The target is a bacterial C4-type zinc ribbon domain-containing protein.

Target sequence: MNPKIETLRSLEEFDHILRDIENEHYQVAGFKIVKPSSEFIKIAEKGRAKLTKKIDPRILAQYERIMKRYGGRVVVQVIHEFCGGCYVKLPSELAARCRTELVTCPNCGRFLYYVK

Starting binder sequence: NSPAERAALAYTTTQEFLAALWIVLDRMEKRAEGEERRMLQELKRLTEELGRDISPENFRKVRKKAEEYKRKYPDAFKKISVEFFLDSAEEAAQ

Backbone model:
């Protein structure tokens, strides 16, 4: 397992939790949060920074660009040599490299990983 | 800031981090099976109880169960989020 992919998956999960707190489409049982306080956001951003410190700035910039463009599903599974995000068939050599390297889809730019 | 204003902010911030903790646990629970799922359901229940009655005892109950879960499932990367949100809730409550 590529540790860079693990860190990016952790970052995406953290970002999803923060979005779920702000999103009216998700309801928390007994915890009705309409608009997070500035204190919550300040502390949460510090926690996020502990994850992003471990990430190469160029990789982080790519992650942020893809997140801004698609709003989620930035780090996706390769399924039968297809990108799990845009469903374009990947070159077989690229699909093989996903097992050992941090690579992105040439069509959508999402980060790719294999499930064993 | 008056003491009442600080107390209200502390309460609100604590509630926000407990909600975040609950969301993490909910996402983990929906992907889990068997005993792991049952432990996460209990963690969710204890987190809800803590939200209804913020106290050192209720923090201790959640933390004890979270440590039991961590011991049984040490490789779950989502535990980084669990500890962060629980720690942040407890700090805000003080």

All structures and outcomes here are computed predictions, and none has been tested experimentally.

Q: How does E16Q+F77Y compare with the starting binder, the first baseline?

A: Predicted binding is about the same, so the baseline stays. Like Glu16, the binder's Gln16 hydrogen-bonds to the side chain and backbone of target Ser37, suggesting that this loop needs no charged partner. Binder Tyr77 gives up the contact Phe77 makes with target Ser10.

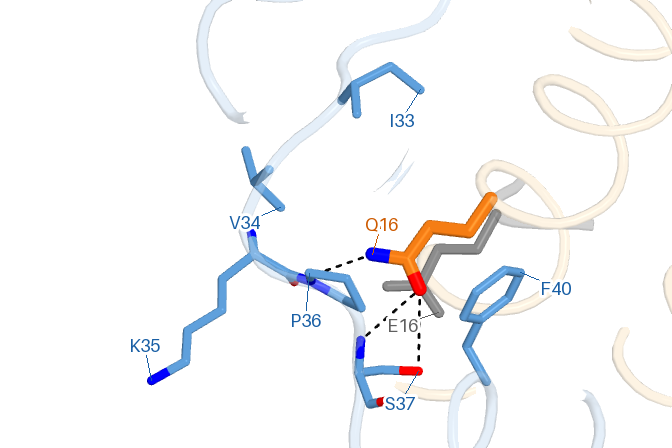
E16Q beside target Lys35, Pro36, Ser37 and Phe40, with the old side chain gray, the new one orange and target residues blue. These views use one predicted model apiece and draw its polar contacts as dashes; the description keeps to bonds found in a majority of the models.

Q: What does W22I+I80Y do?

A: It is predicted to improve binding and becomes the baseline. In binder helix 1, Trp22 lies against target Tyr26, Ala29 and Phe31, whereas the smaller Ile22 meets target Val28. In helix 4, Tyr80 reaches target Glu13, where Ile80 has no lasting partner. The ring's longer reach may help, but either substitution could account for the gain.

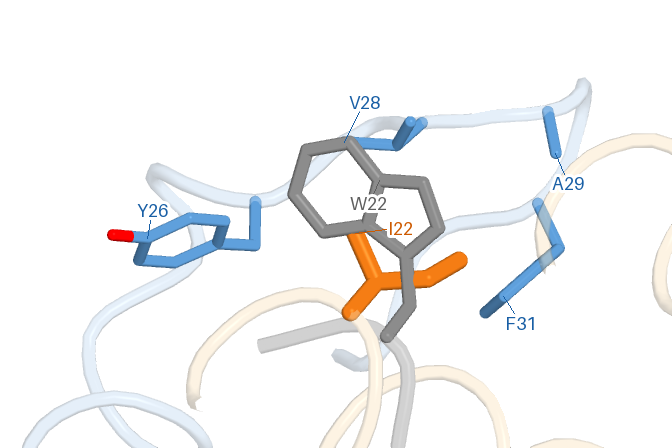
W22I with target Tyr26, Val28, Ala29 and Phe31.

Q: How does A19Y+F84M fare?

A: The result is a large predicted loss. Binder Tyr19 adds target Phe31 to alanine's contact with Ile33. In binder helix 5, Phe84 sits among target Phe14, Ile43, Ala44 and Gly47; Met84 trades Ile43 and Ala44 for Leu51. A flexible chain may fill this hydrophobic site less well than a ring, though the bulk at position 19 could also matter.

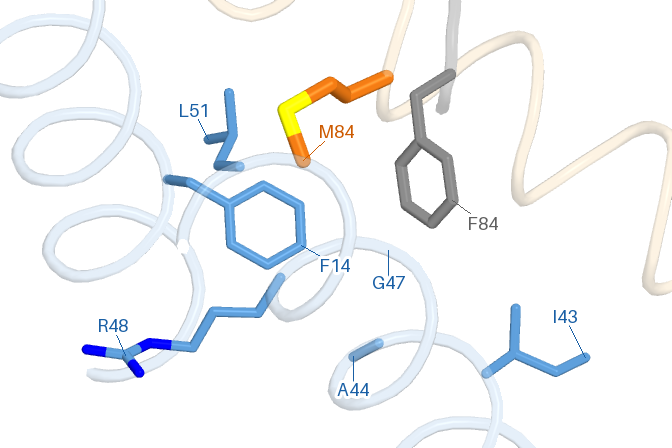
F84M among target Phe14, Ile43, Ala44, Gly47 and Leu51.

Q: What follows from R52L+F84V?

A: This pair is predicted to impair binding severely. Binder position 52 touches target Ala29 as either arginine or leucine. The binder's Val84 keeps target Phe14 and Gly47 but loses Ile43 and Ala44, so it is probably too short to span the site.

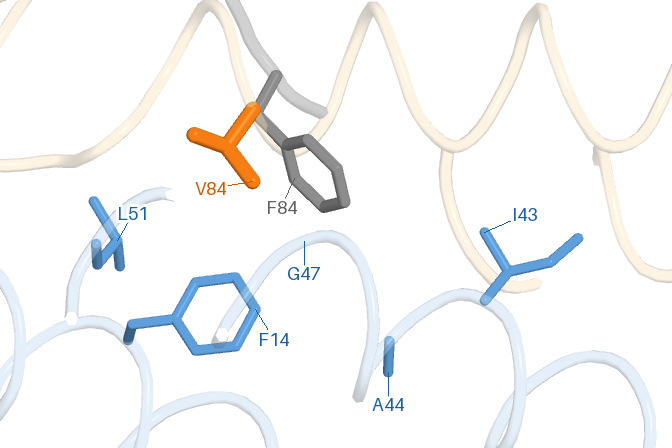
F84V with target Phe14, Ile43, Ala44 and Gly47.

Q: What is the effect of E16D+A20L?

A: A large loss is predicted. The shorter binder Asp16 keeps the hydrogen bonds to target Ser37 but leaves Pro36. Binder Leu20 extends beyond target Phe40 to Ile17 and Ile21, both of which binder Ile23 loses. Leucine may be crowding out its neighbor, although its effect cannot be separated from aspartate's.

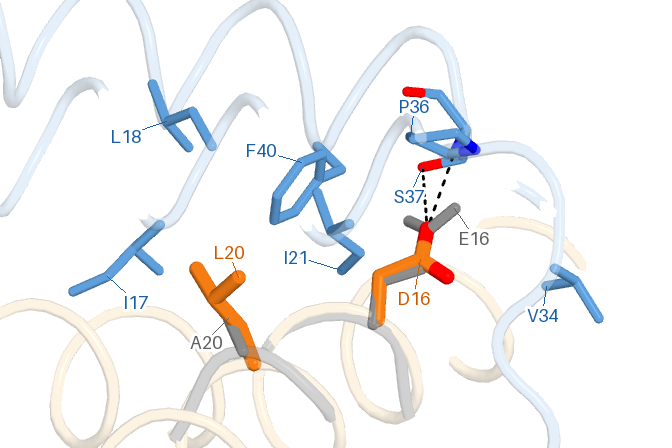
E16D+A20L near target Ile17, Ile21, Pro36, Ser37 and Phe40.

Q: How does L18F+Y80D compare with the baseline?

A: It is predicted to impair binding. Binder Leu18 has no stable contact, and Phe18 only grazes target Val28. Binder Asp80 exchanges tyrosine's packing against target Glu13 for a hydrogen bond to Ser10 and contact with Leu51, while the backbone of binder Lys79 loses its bond to that serine. A small, charged group may be a poor replacement for the ring's broad surface.

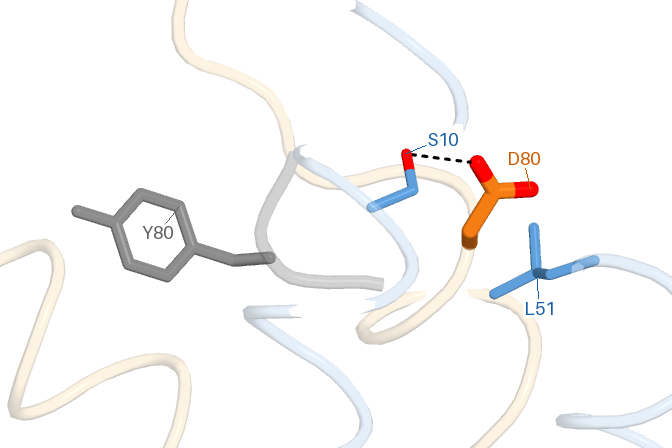
Y80D near target Ser10 and Leu51, with the old binder overlaid on the new pose.

Q: What happens with F17W+A20Y?

A: The variant suffers a large predicted loss. In the baseline, binder Phe17 and Ala20 both rest on target Phe40, and enlarging them together plausibly overfills that space. The new binder cannot be placed reliably, so there are no contacts to confirm this.

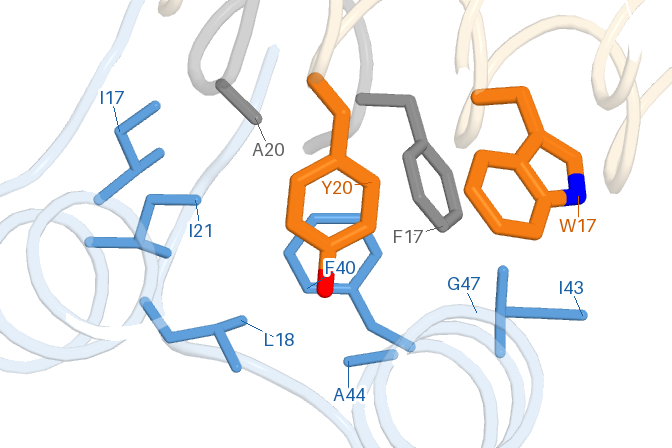
F17W+A20Y with target Ile17, Ile21, Phe40 and Ile43.

Q: Where does I23M+F84M stand?

A: It is predicted to impair binding greatly. Binder Met23 keeps isoleucine's target partners, Ile17, Asp20, Ile21 and Tyr26, while binder Met84 again lets go of target Ile43 and Ala44. Both variants carrying F84M fare similarly, which points toward the missing ring without isolating it.

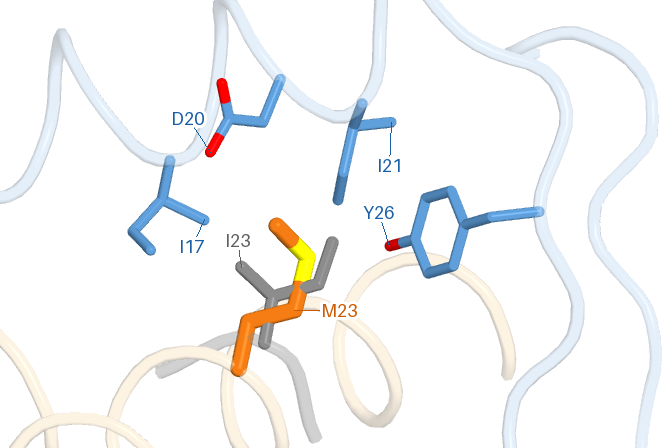
I23M against target Ile17, Asp20, Ile21 and Tyr26.

Q: What comes of R52E+F84Q?

A: The predicted loss is large. Binder Glu52 drops arginine's contact with target Ala29, and binder Gln84 retains only target Gly47 from the ring's partners. A polar amide is probably ill suited to so hydrophobic a site, though the charge reversal at 52 may contribute.

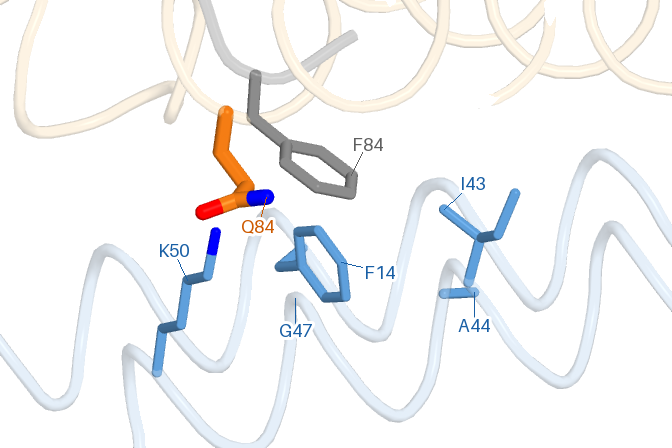
F84Q beside target Phe14, Ile43, Ala44 and Gly47.

Q: How does the binder respond to F17A+D26A?

A: It shows a predicted loss. Binder Phe17 covers target Phe40 and Ile43, whereas Ala17 merely brushes Phe40. Binder position 26 has no persistent contact before or after, making the lost hydrophobic packing at 17 the likelier cause.

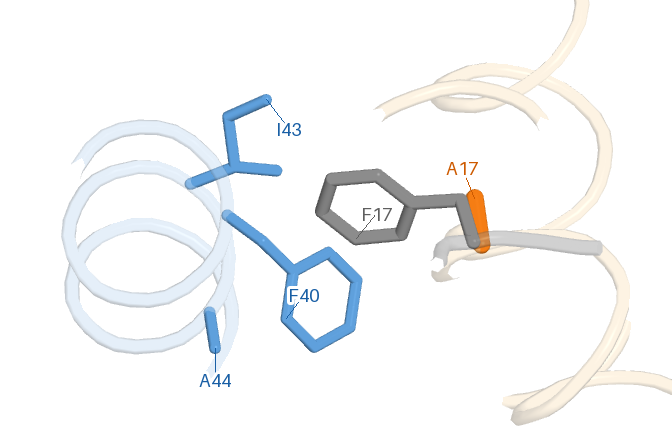
F17A with target Phe40, Ile43 and Ala44.

Q: What is the effect of V24A+K79R?

A: This variant brings a predicted gain and becomes the baseline, retaining W22I+I80Y. Binder Ala24 touches target Ile17 just as valine does. Binder Arg79 gives up lysine's contacts with target Ser10 and Glu13 and forms a salt bridge with Glu6, while staying near the like-charged target Arg9. The bridge may explain the gain, but the smaller residue at 24 could share in it.

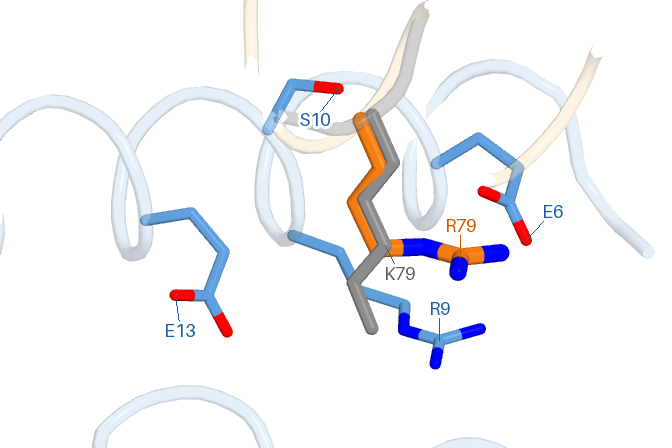
K79R among target Glu6, Arg9, Ser10 and Glu13.

Q: How does F17L+I22W fare?

A: Predicted binding holds level, and neither substitution is kept. Binder Leu17 preserves the packing against target Phe40 and Ile43, so a ring seems unnecessary there. Binder Trp22 keeps target Val28 and swaps Tyr26 for Phe31. Elsewhere, binder Arg79 loses its bridge to target Glu6 as binder Arg27 gains one to target Asp20, so opposing effects may cancel.

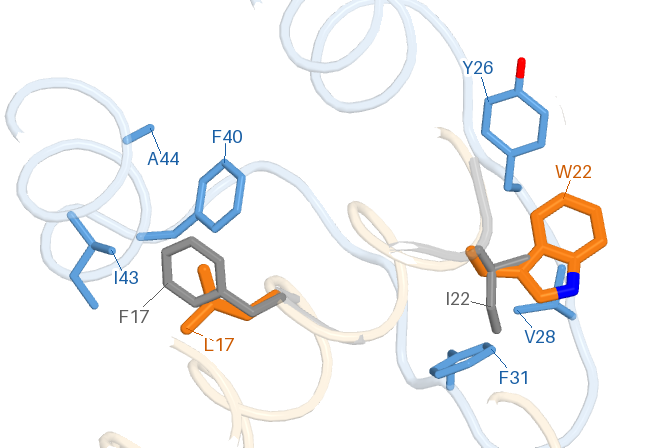
F17L+I22W with target Tyr26, Val28, Phe31, Phe40 and Ile43.

Q: What does F84Y+S88Q do?

A: It leaves predicted binding essentially unchanged, and the baseline stands. Binder Tyr84 still lies against target Phe14 and Gly47, replacing the packing on Ile43 and Ala44 with a hydrogen bond to the Ile43 backbone. Binder Gln88 leans on target Ile43, which serine scarcely reaches. Keeping an aromatic ring at 84 may be what makes this pair tolerable.

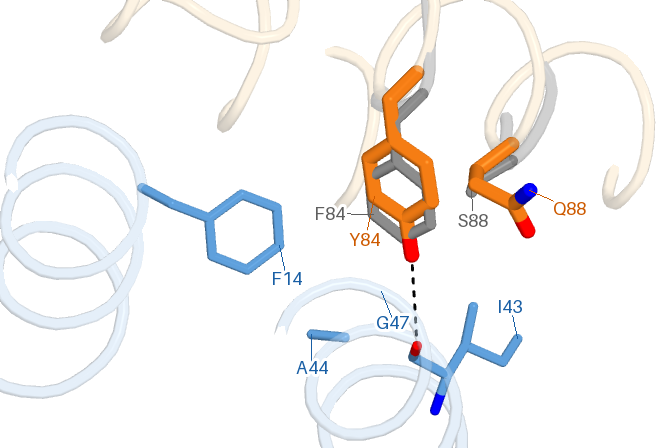
F84Y+S88Q near target Phe14, Ile43, Ala44 and Gly47.

Q: What follows from D26E+R31K?

A: Neither a gain nor a loss is predicted, so the pair is set aside. Binder Asp26 only skims target Tyr26, and Glu26 makes no lasting contact. Binder Lys31 maintains arginine's salt bridge with target Glu13, suggesting that either positive side chain serves.

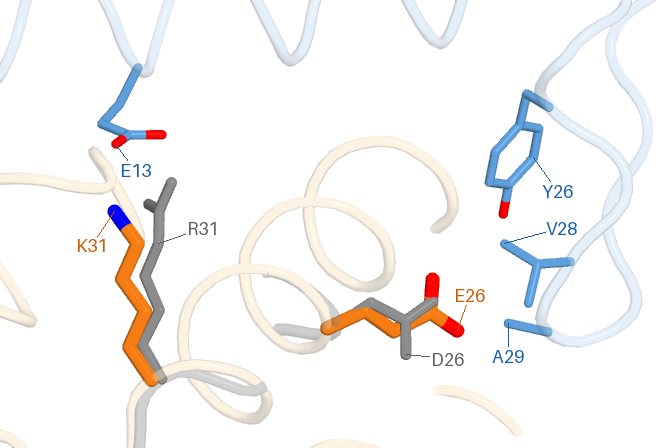
D26E+R31K with target Glu13 and Tyr26.

Q: How does T12E+E16Q compare with the baseline?

A: The two are predicted to bind about equally, and the baseline remains. Binder position 12 stays at the fringe of the interface with either residue. Binder Gln16 again preserves the hydrogen bonds to target Ser37, adding one to the backbone of Lys35 and losing contact with Ile33. Hydrogen bonding appears to matter more here than charge.

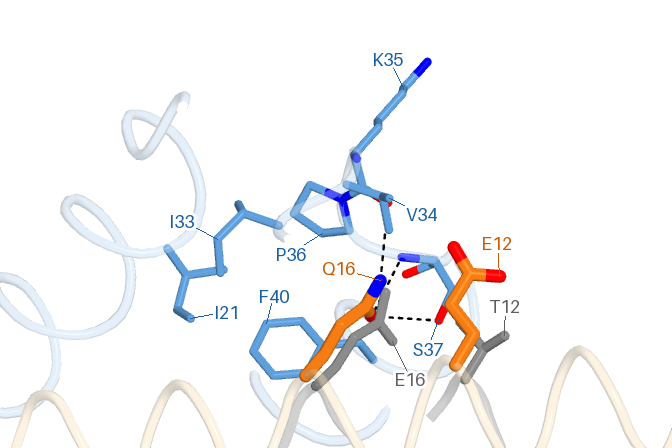
T12E+E16Q beside target Ile33, Lys35, Pro36, Ser37 and Phe40.

Q: What happens with R52I+F84A?

A: A large predicted loss results. Binder position 52 hardly meets target Ala29 in either form, while binder Ala84 loses all of phenylalanine's stable contacts. The vacated hydrophobic site is the most plausible explanation.

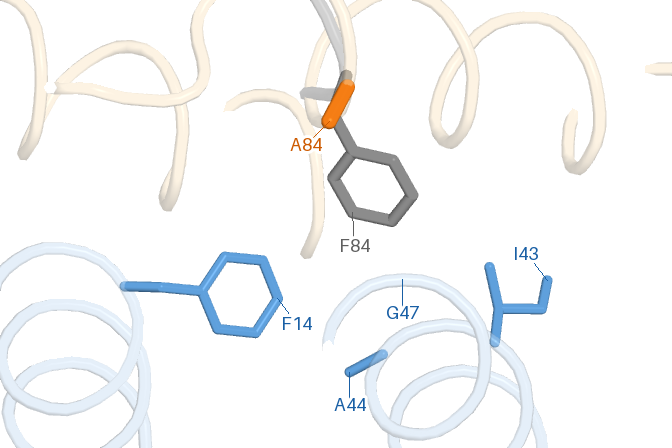
F84A with target Phe14, Ile43, Ala44 and Gly47.

Q: Where does R27E+R79I stand?

A: It is predicted to impair binding. Binder Arg27 forms a salt bridge with target Glu13 and rests on His16; Glu27 loses the bridge and only grazes the histidine. Binder Ile79 loses arginine's bridge to target Glu6 and its contact with Arg9. Both substitutions remove a positive partner for a target glutamate, so either could be responsible.

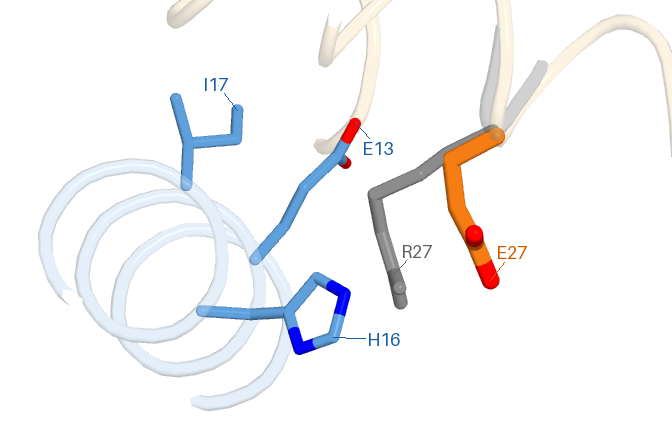
R27E near target Glu13, His16 and Ile17.

The best design overall carries W22I+V24A+K79R+I80Y. It shows a large predicted gain over the start, and its interface is modelled with confidence.

Final binder sequence: NSPAERAALAYTTTQEFLAALIIALDRMEKRAEGEERRMLQELKRLTEELGRDISPENFRKVRKKAEEYKRKYPDAFKRYSVEFFLDSAEEAAQ

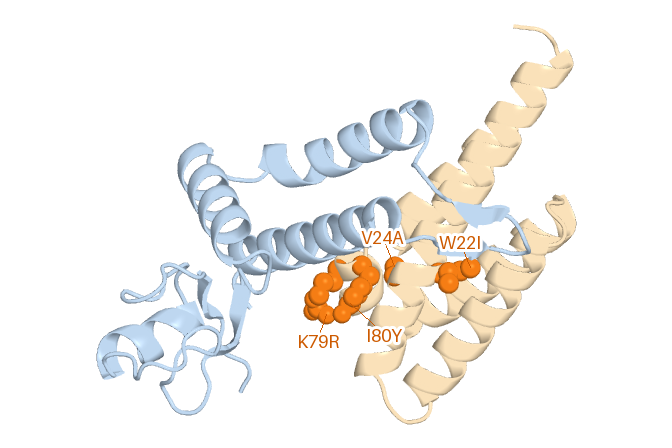
The whole final complex, with the target pale blue, the binder pale orange and the side chains that differ from the start as orange spheres.

The predictions favor a binder that covers the hydrophobic faces of the target's helices. The strongest pattern is at binder position 84, where an aromatic ring, phenylalanine or tyrosine, lies against target Phe14 and Gly47. Binder position 17 suits a substantial hydrophobic residue, phenylalanine or leucine, against target Phe40 and Ile43. Binder Ile23 and Phe85 extend the packing around target Ile17, with alanine fitting at binder positions 20 and 24. Binder position 22 appears to accept isoleucine or tryptophan beside the target's strands.

Around this core, the predictions favor glutamate or glutamine at binder position 16 to hydrogen-bond with target Ser37. They also favor positive side chains at binder positions 27 and 31 and tyrosine at 80, all facing target Glu13, and arginine at 79 within reach of target Glu6.

The changes to avoid are methionine, valine, glutamine or alanine at binder position 84, bulky residues at 20, alanine at 17, aspartate at 80, and removal of the positive charges at 27 and 79. Each accompanies a predicted loss, though always alongside another substitution, so these preferences remain inferences.